Side-chain changes in a minibinder against Trichuris FAM136A

The binder covered a long, largely helical surface of the Trichuris protein FAM136A, where a strip of leucine, isoleucine, valine and methionine side chains was bordered by glutamines and acidic residues. Nothing here was measured: structures and effects on binding alike were computed.

Target sequence: MADPVASKLEDAIVNLVEDIDKTHIRPLQQKMYSCASKCCSDTSGNMQSVQSCISRCSSQTEKIGAYIQAEMEKLQNRVQRCEMACQDEVQDRATSANEKPNRKMLESCIAKCADDCLRALPNFRKRIVEYIEGSN

Starting 66-residue minibinder: MRSLSDLIYGAKLLFAALLAFPGNAEEAEKKLLSAPEPPDPVARFFYKLALKIVREKKKARKRLKK

Co-folded model of the target and the binder:
Amino acid sequence: MADPVASKLEDAIVNLVEDIDKTHIRPLQQKMYSCASKCCSDTSGNMQSVQSCISRCSSQTEKIGAYIQAEMEKLQNRVQRCEMACQDEVQDRATSANEKPNRKMLESCIAKCADDCLRALPNFRKRIVEYIEGSN
Amino acid sequence: MRSLSDLIYGAKLLFAALLAFPGNAEEAEKKLLSAPEPPDPVARFFYKLALKIVREKKKARKRLKK
């Protein structure tokens, strides 16, 4: 699909991932490594105590990862439902007219799905960023 | 033959790779290798980048064990 709206969506998603990585994920990973390093410097506990300490260092990152995965899944499902509705509509019209599915109609409908996704990205980004920042 | 949902899927894989910790990088790589490689060129780029990131984190873990 070389549609201009789909290309804008591709660019927007690349930028979203790169921006969240630079501004939030890298600092989070740095904290996690620093935390684990401090656990290893404590000589007052036993070996199990140190491993428990290290395991706690990744807890925040794991929760943030699960949240991001859940949000991405919701977005993926939203887009998939939109695409499926487009295919159903085009097929229904073709069946009623006893004709082949109209490719131009399908492409136009899919472009609307891409536009809908583009419009959802600002709030999607905001939810992820606020979750990460609230987890600090 | 590109699907918009495959694009999102690729981005999802990339986020998982970015959040992987060197201590769990081997498991993260195993999950990526078991997942179907998307046919869409942009989603495939995301998949390949995710795999590269995880493999570099595996290397970092080896160095940290020293």
């Amino acid at each position: 699909m070389a549609d201009p709206v789909a290309s804008k969506l591709e660019d927007a998603i690349v930028n979203l991932v790169e921006d969240i990585d630079k501004t939030h994920i890298r600092p989070l990973q740095q904290k996690m490594y620093s935390c684990a390093s401090k656990c290893c410097s404590d000589t007052s506990g036993n070996m199990q105590s140190v491993q428990s300490c290290i395991s706690r260092c990744s807890s925040q990152t794991e929760k943030i990862g699960a949240y991001i995965q859940a949000e991405m899944e919701k977005l993926q499902n939203r887009v998939q439902r939109c695409e499926m509705a487009c295919q159903d509509e085009v097929q229904d019209r073709a069946t009623s007219a006893n004709e082949k599915p109209n490719r131009k109609m399908l492409e136009s409908c899919i472009a609307k799905c891409a536009d809908d996704c583009l419009r959802a990205l600002p709030n999607f980004r905001k939810r992820i960023v606020e979750y990460i920042e609230g987890s600090n | 033959m590109r699907s918009l949902s495959d694009l999102i899927y690729g981005a999802k894989l990339l986020f998982a790779a970015l959040l992987a910790f060197p201590g769990n990088a081997e498991e993260a790589e195993k999950k990526l290798l078991s997942a179907p490689e998307p046919p869409d060129p942009v989603a495939r780029f995301f998949y390949k980048l995710a795999l590269k990131i995880v493999r570099e984190k595996k290397k970092a873990r080896k160095r940290l064990k020293k």

The binder's first helix lay along this strip, from L4 near target V79 and I110 to L19 near target I25. The following loop reached target M32 and Y33, and the third helix met target E10, I13 and V14. Each variant was made from the running best, initially the starting design, and compared with it. Changes always refer to binder residues.

1. S34A, in the second helix, was predicted to be beneficial. Neither serine nor alanine kept a contact with the target, so the interface did not explain the gain, although alanine's preference for helices may have steadied the fold. The change was carried forward.

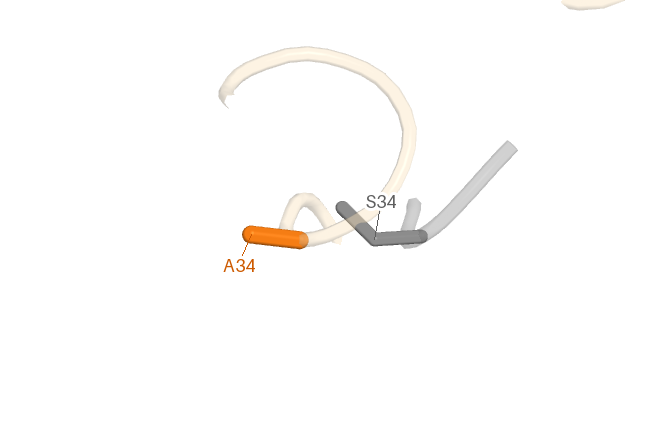
S34A, with the old side chain in gray and the new in orange; target residues, blue in close-ups, are too distant to appear here. Dashes in these pictures mark polar contacts in a single prediction; the discussion ignores those that don't recur across predictions.

2. L14F with P22F was predicted to weaken binding greatly. L14 in the first helix had rested on target V17, and P22 in the loop on target Y33, but the variant could not be placed reliably. The larger ring may have crowded position 14, or the loop may have needed proline's rigidity.

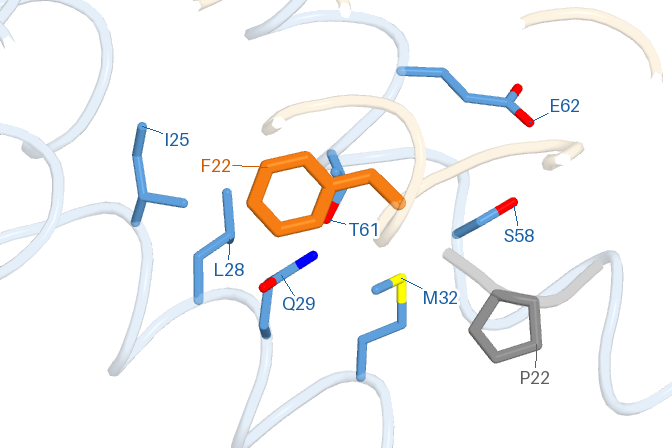
P22F, superimposed on the earlier design's position, near target I25, Q29, M32 and E62.

3. L4R with F46V came out far behind in the prediction, with no dependable binding arrangement. Binder L4 had occupied a pocket formed by target V79, E83, I110, C113 and A114, while binder F46 lay against target V14. Burying a charge in that mostly nonpolar pocket was a plausible cause, though the smaller side chain at position 46 may have contributed.

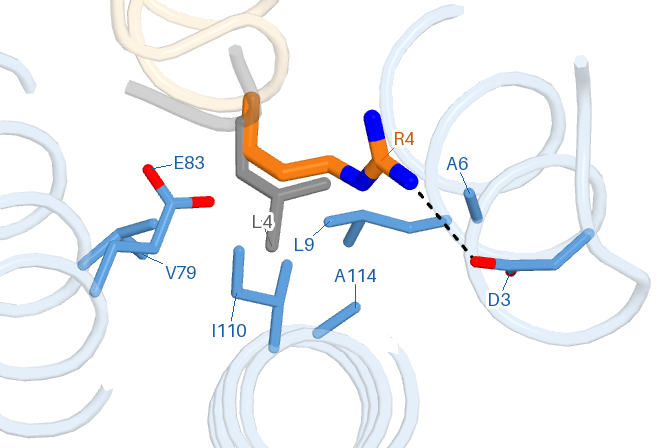
L4R among target L9, V79, E83, I110 and A114.

4. R2G with K12R was expected to reduce affinity. Glycine removed the salt bridge from the binder's N-terminal loop to target E10. Arginine at position 12 kept contact with target M72, hydrogen-bonded to Q69 and Q76, and paired with E73. These polar contacts apparently did not offset the cost of a more flexible terminus, the lost salt bridge or the bulkier side chain.

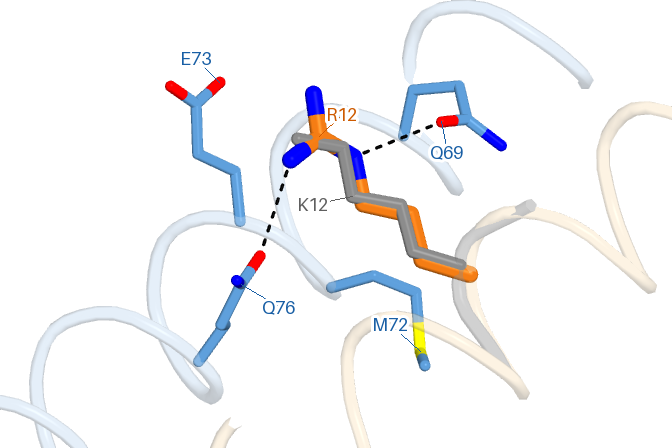
K12R beside target Q69, M72, E73 and Q76.

5. R2N with F21I was predicted to be neutral and was not kept. Asparagine gave up the salt bridge to target E10 and only grazed the region around target E83. In the loop, isoleucine covered target M32 and S58 as phenylalanine had. Unless the changes offset each other, neither the salt bridge nor the ring seemed essential.

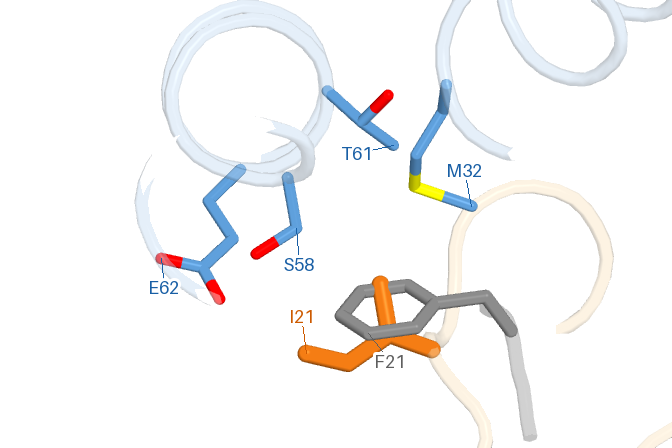
F21I beside target M32, S58, T61 and E62.

6. F15S with A20I was predicted to impair binding. Binder F15 had filled a hydrophobic patch of target V17, I20, I25, I68 and M72, whereas serine offered only a hydrogen bond to target Q69. Binder position 20 also lost its backbone hydrogen bond to target Q29. Uncovering the patch probably outweighed the contacts gained elsewhere.

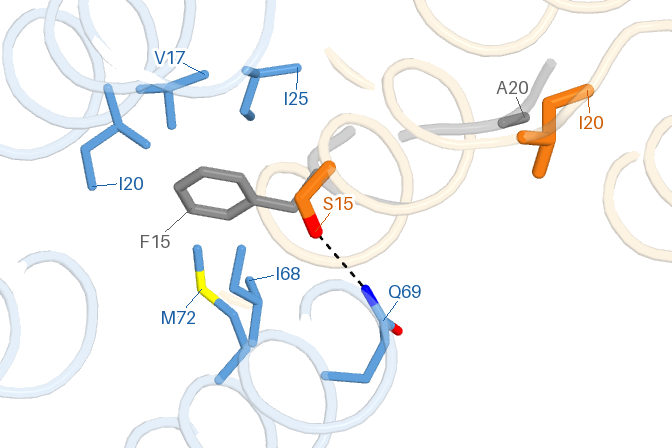
F15S and A20I with target V17, I20, I25, I68, Q69 and M72.

7. R2I with F21I was predicted to be deleterious. Binder I21 again lay on target M32 and S58, while I2 lost the salt bridge to target E10 and merely brushed E83. Only position 2 differed from variant 5, suggesting that this apparently exposed site tolerated a polar replacement better than a hydrophobic one.

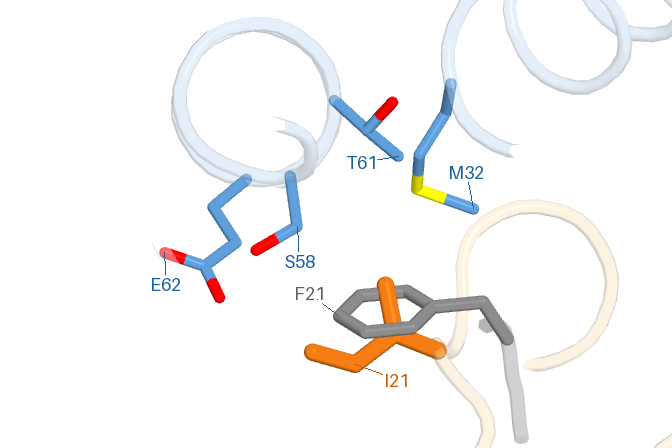
F21I with target M32, S58, T61 and E62.

8. L4I with A20L left predicted binding essentially unchanged, and the running best stood. Isoleucine retained the nonpolar contacts with target V79, I110, C113 and A114 and the backbone hydrogen bond to E83, so the pocket seemed to accept either aliphatic isomer. Leucine at position 20 made no lasting contact, forfeiting the backbone bond to target Q29.

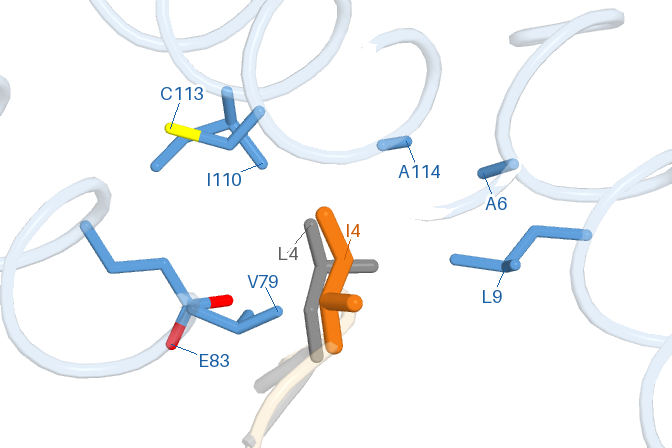
L4I among target V79, E83, I110, C113 and A114.

9. I8F was predicted to weaken binding. Binder I8 had nestled against target L75, Q76 and V79, and phenylalanine additionally reached target I13 and C117. The wider contact did not explain the loss; the ring may have been too bulky for the first helix to seat comfortably.

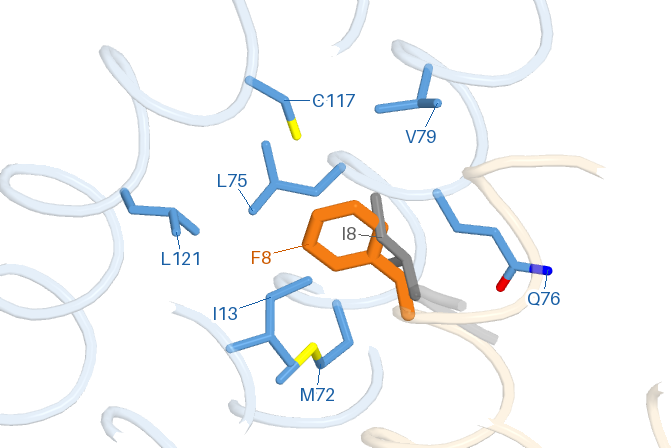
I8F among target I13, L75, Q76, V79 and C117.

10. S3L with L18I came out behind in the prediction. Leucine leaned on target E83, which serine had scarcely reached, and I18 preserved the contacts with target D21, I25 and Q29. The contacts offered no clear cause, though a nonpolar group beside a carboxylate and a β-branched residue in a helix can each be costly.

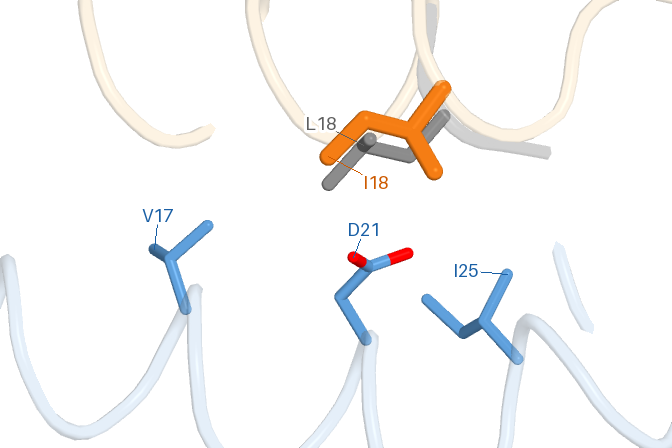
L18I beside target V17, D21 and I25.

11. S5T with F21Y was predicted to strengthen binding. Threonine, early in the first helix, added contact with target Q76 and a side-chain hydrogen bond to E83. Tyrosine kept the ring against target M32 while hydrogen-bonding to S58 and E62. Both residues combine a hydroxyl with nonpolar surface, which plausibly suited these mixed sites. Their shares of the gain were not separated, and both entered the running best.

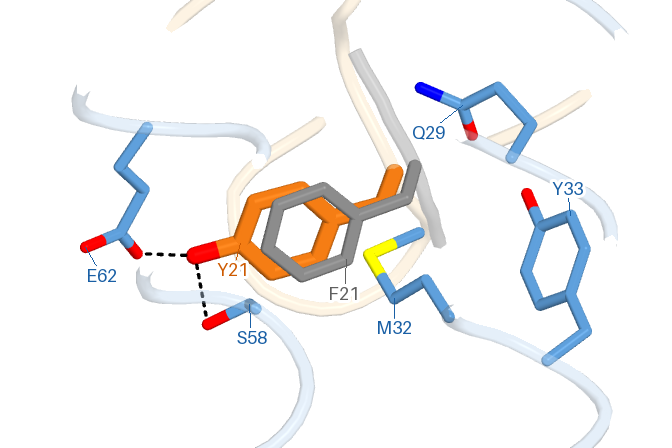
F21Y with target Q29, M32, Y33, S58 and E62.

12. L18R with Y21N was expected to reduce affinity sharply. Arginine traded packing against target D21 and I25 for a salt bridge to D21 and a side-chain hydrogen bond to Q29, but approached the positively charged target R26. Asparagine lost the tyrosine's contacts, and binder P22 left target Y33. Release of the loop and charge repulsion may both have mattered.

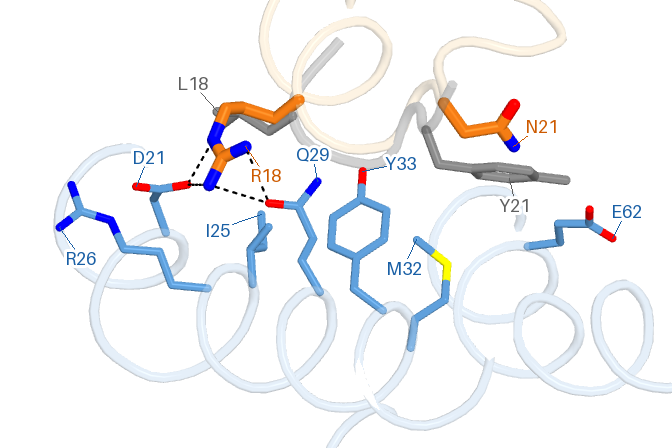
L18R and Y21N with target D21, I25, R26, M32, Y33 and E62.

13. L4F with I8A was predicted to be strongly deleterious, and no trustworthy complex emerged. Binder L4 had filled the pocket by target V79 and I110, and I8 had met target I13, L75 and Q76. Enlarging one side chain while shortening its neighbor a turn away probably spoiled the fit of this helical face.

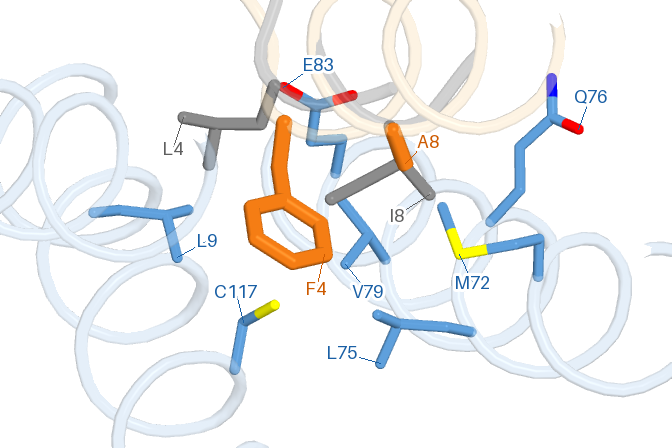
L4F and I8A, superimposed on the earlier design's position, near target L9, L75, Q76, V79 and E83.

14. K12N with V42F was predicted to impair binding severely. Asparagine still touched target Q69 and M72 but lacked the salt bridge to E73 and the backbone hydrogen bond to Q69. In the third helix, F42 met target E10 as valine had, while binder Y21 lost its packing against target E62. Loss of lysine's charge and reach was a likely factor, though added bulk at position 42 could not be excluded.

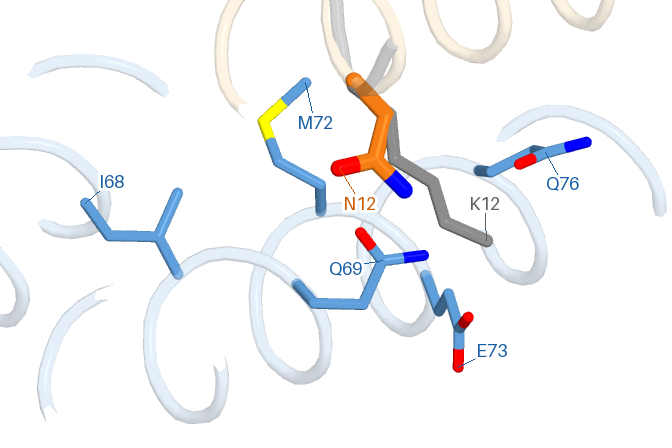
K12N beside target Q69, M72, E73 and Q76.

15. K12L with L18H fell far behind in the prediction, leaving the binder's placement uncertain. Leucine could not reproduce lysine's pairing with target E73, and histidine put a polar ring where binder L18 had lain against target D21 and I25. Either change could have unsettled the first helix.

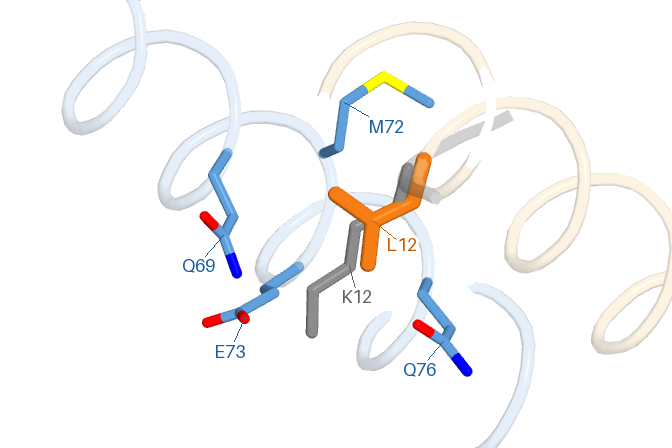
K12L beside target Q69, M72, E73 and Q76.

16. L14A with A20L was expected to reduce affinity. Alanine hardly reached target V17, which binder F46 now contacted, and L20 held no stable contact. Binder Y21 also lost its packing against target M32 and its hydrogen bonds to S58 and E62. Since A20L had appeared in a neutral variant, L14A was the likelier cause, although the backgrounds differed.

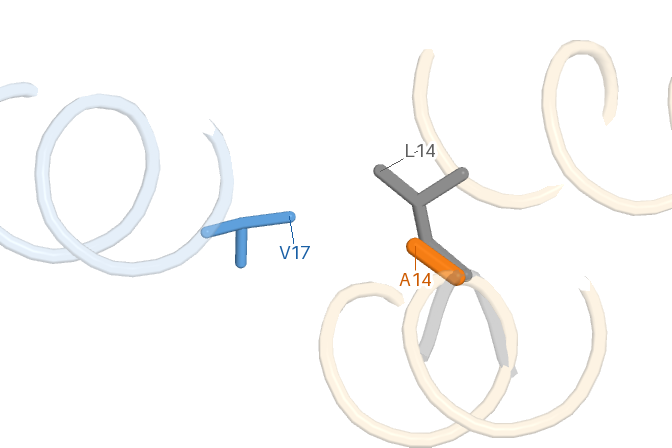
L14A beside target V17.

17. L19E with A20G was predicted to weaken binding greatly, and the complex could not be modelled with confidence. Binder L19 had lain against target I25 and T61, with its backbone bonded to Q29, while A20 had only skimmed that glutamine. A carboxylate in these largely nonpolar surroundings, a flexible glycine just past the helix, or both may have been responsible.

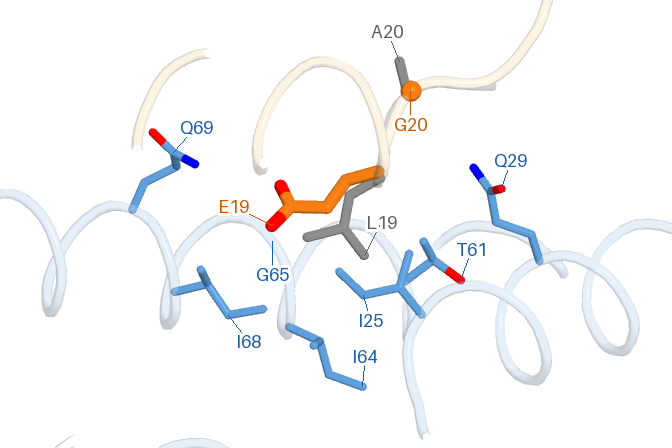
L19E and A20G with target I25, Q29, T61, G65 and I68.

18. Y9R with A16L was predicted to improve binding. Arginine rested on target Q76 as tyrosine had, and leucine lay against target Q69, which alanine had hardly reached. Binder K12 gained a hydrogen bond to target Q76, and L19 gained contact with target G65 and I68. The first helix may thus have seated more snugly, and both changes were carried forward.

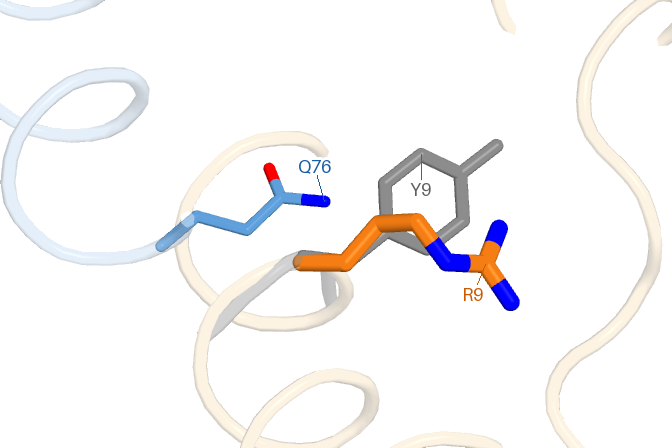
Y9R beside target Q76.

19. L19A with F46L came out ahead in the prediction. Alanine gave up packing against target I25, G65 and I68, but its backbone hydrogen-bonded to target Q29. Binder F46 had covered target I13 and V14, whereas leucine only grazed V14, and binder R2 gained contact with target A6. The contacts did not readily explain the gain, though smaller side chains may have let the binder settle with less strain. Both changes were kept.

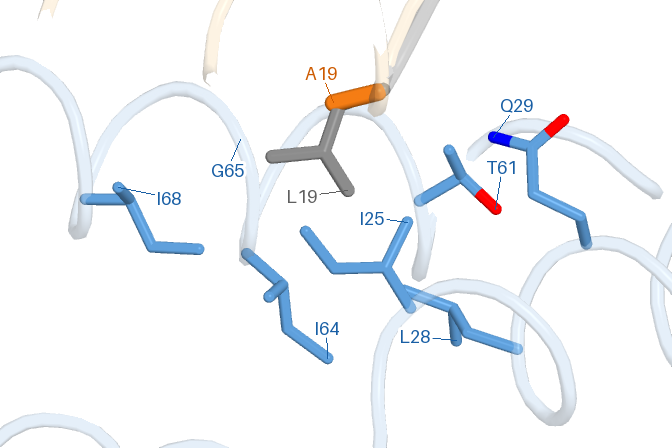
L19A among target I25, Q29, T61, G65 and I68.

Variant 19 was the best design overall, combining S5T, Y9R, A16L, L19A, F21Y, S34A and F46L. It came out far ahead of the starting design in the prediction, and its interface was modelled with confidence.

Final sequence: MRSLTDLIRGAKLLFLALAAYPGNAEEAEKKLLAAPEPPDPVARFLYKLALKIVREKKKARKRLKK

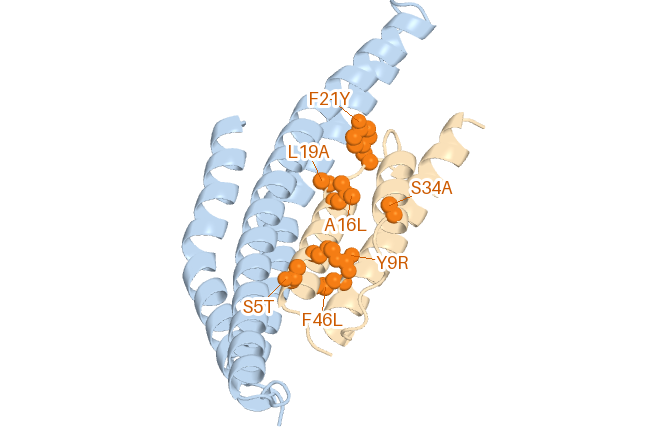
The final complex, with the target in pale blue, the binder in pale orange and side chains that differ from the start as orange spheres.

The predictions favored a binder whose first helix carried the interface with hydrophobic side chains matched in size to the target's strip. These were leucine or isoleucine at position 4 by target V79 and I110, isoleucine at 8 by target L75, phenylalanine at 15 between target V17 and M72, and leucines at 14 and 18. Binder L7 also lay on this strip but was never varied.

Along the polar borders, the predictions favored lysine at position 12 facing target E73, threonine at 5 bonding to target E83, and tyrosine at 21 bonding to target S58 and E62. Arginine at 9, leucine at 16 and 46, and alanine at 19 and 34 completed the preferred set. Most of these preferences came from paired changes and remained inferences. On that basis, the features to avoid were aromatic bulk at positions 4, 8 and 14, charge at 4, 18 and 19, small side chains at 8, 14 and 15, an uncharged residue at 12, asparagine at 21, and glycine or isoleucine at 2.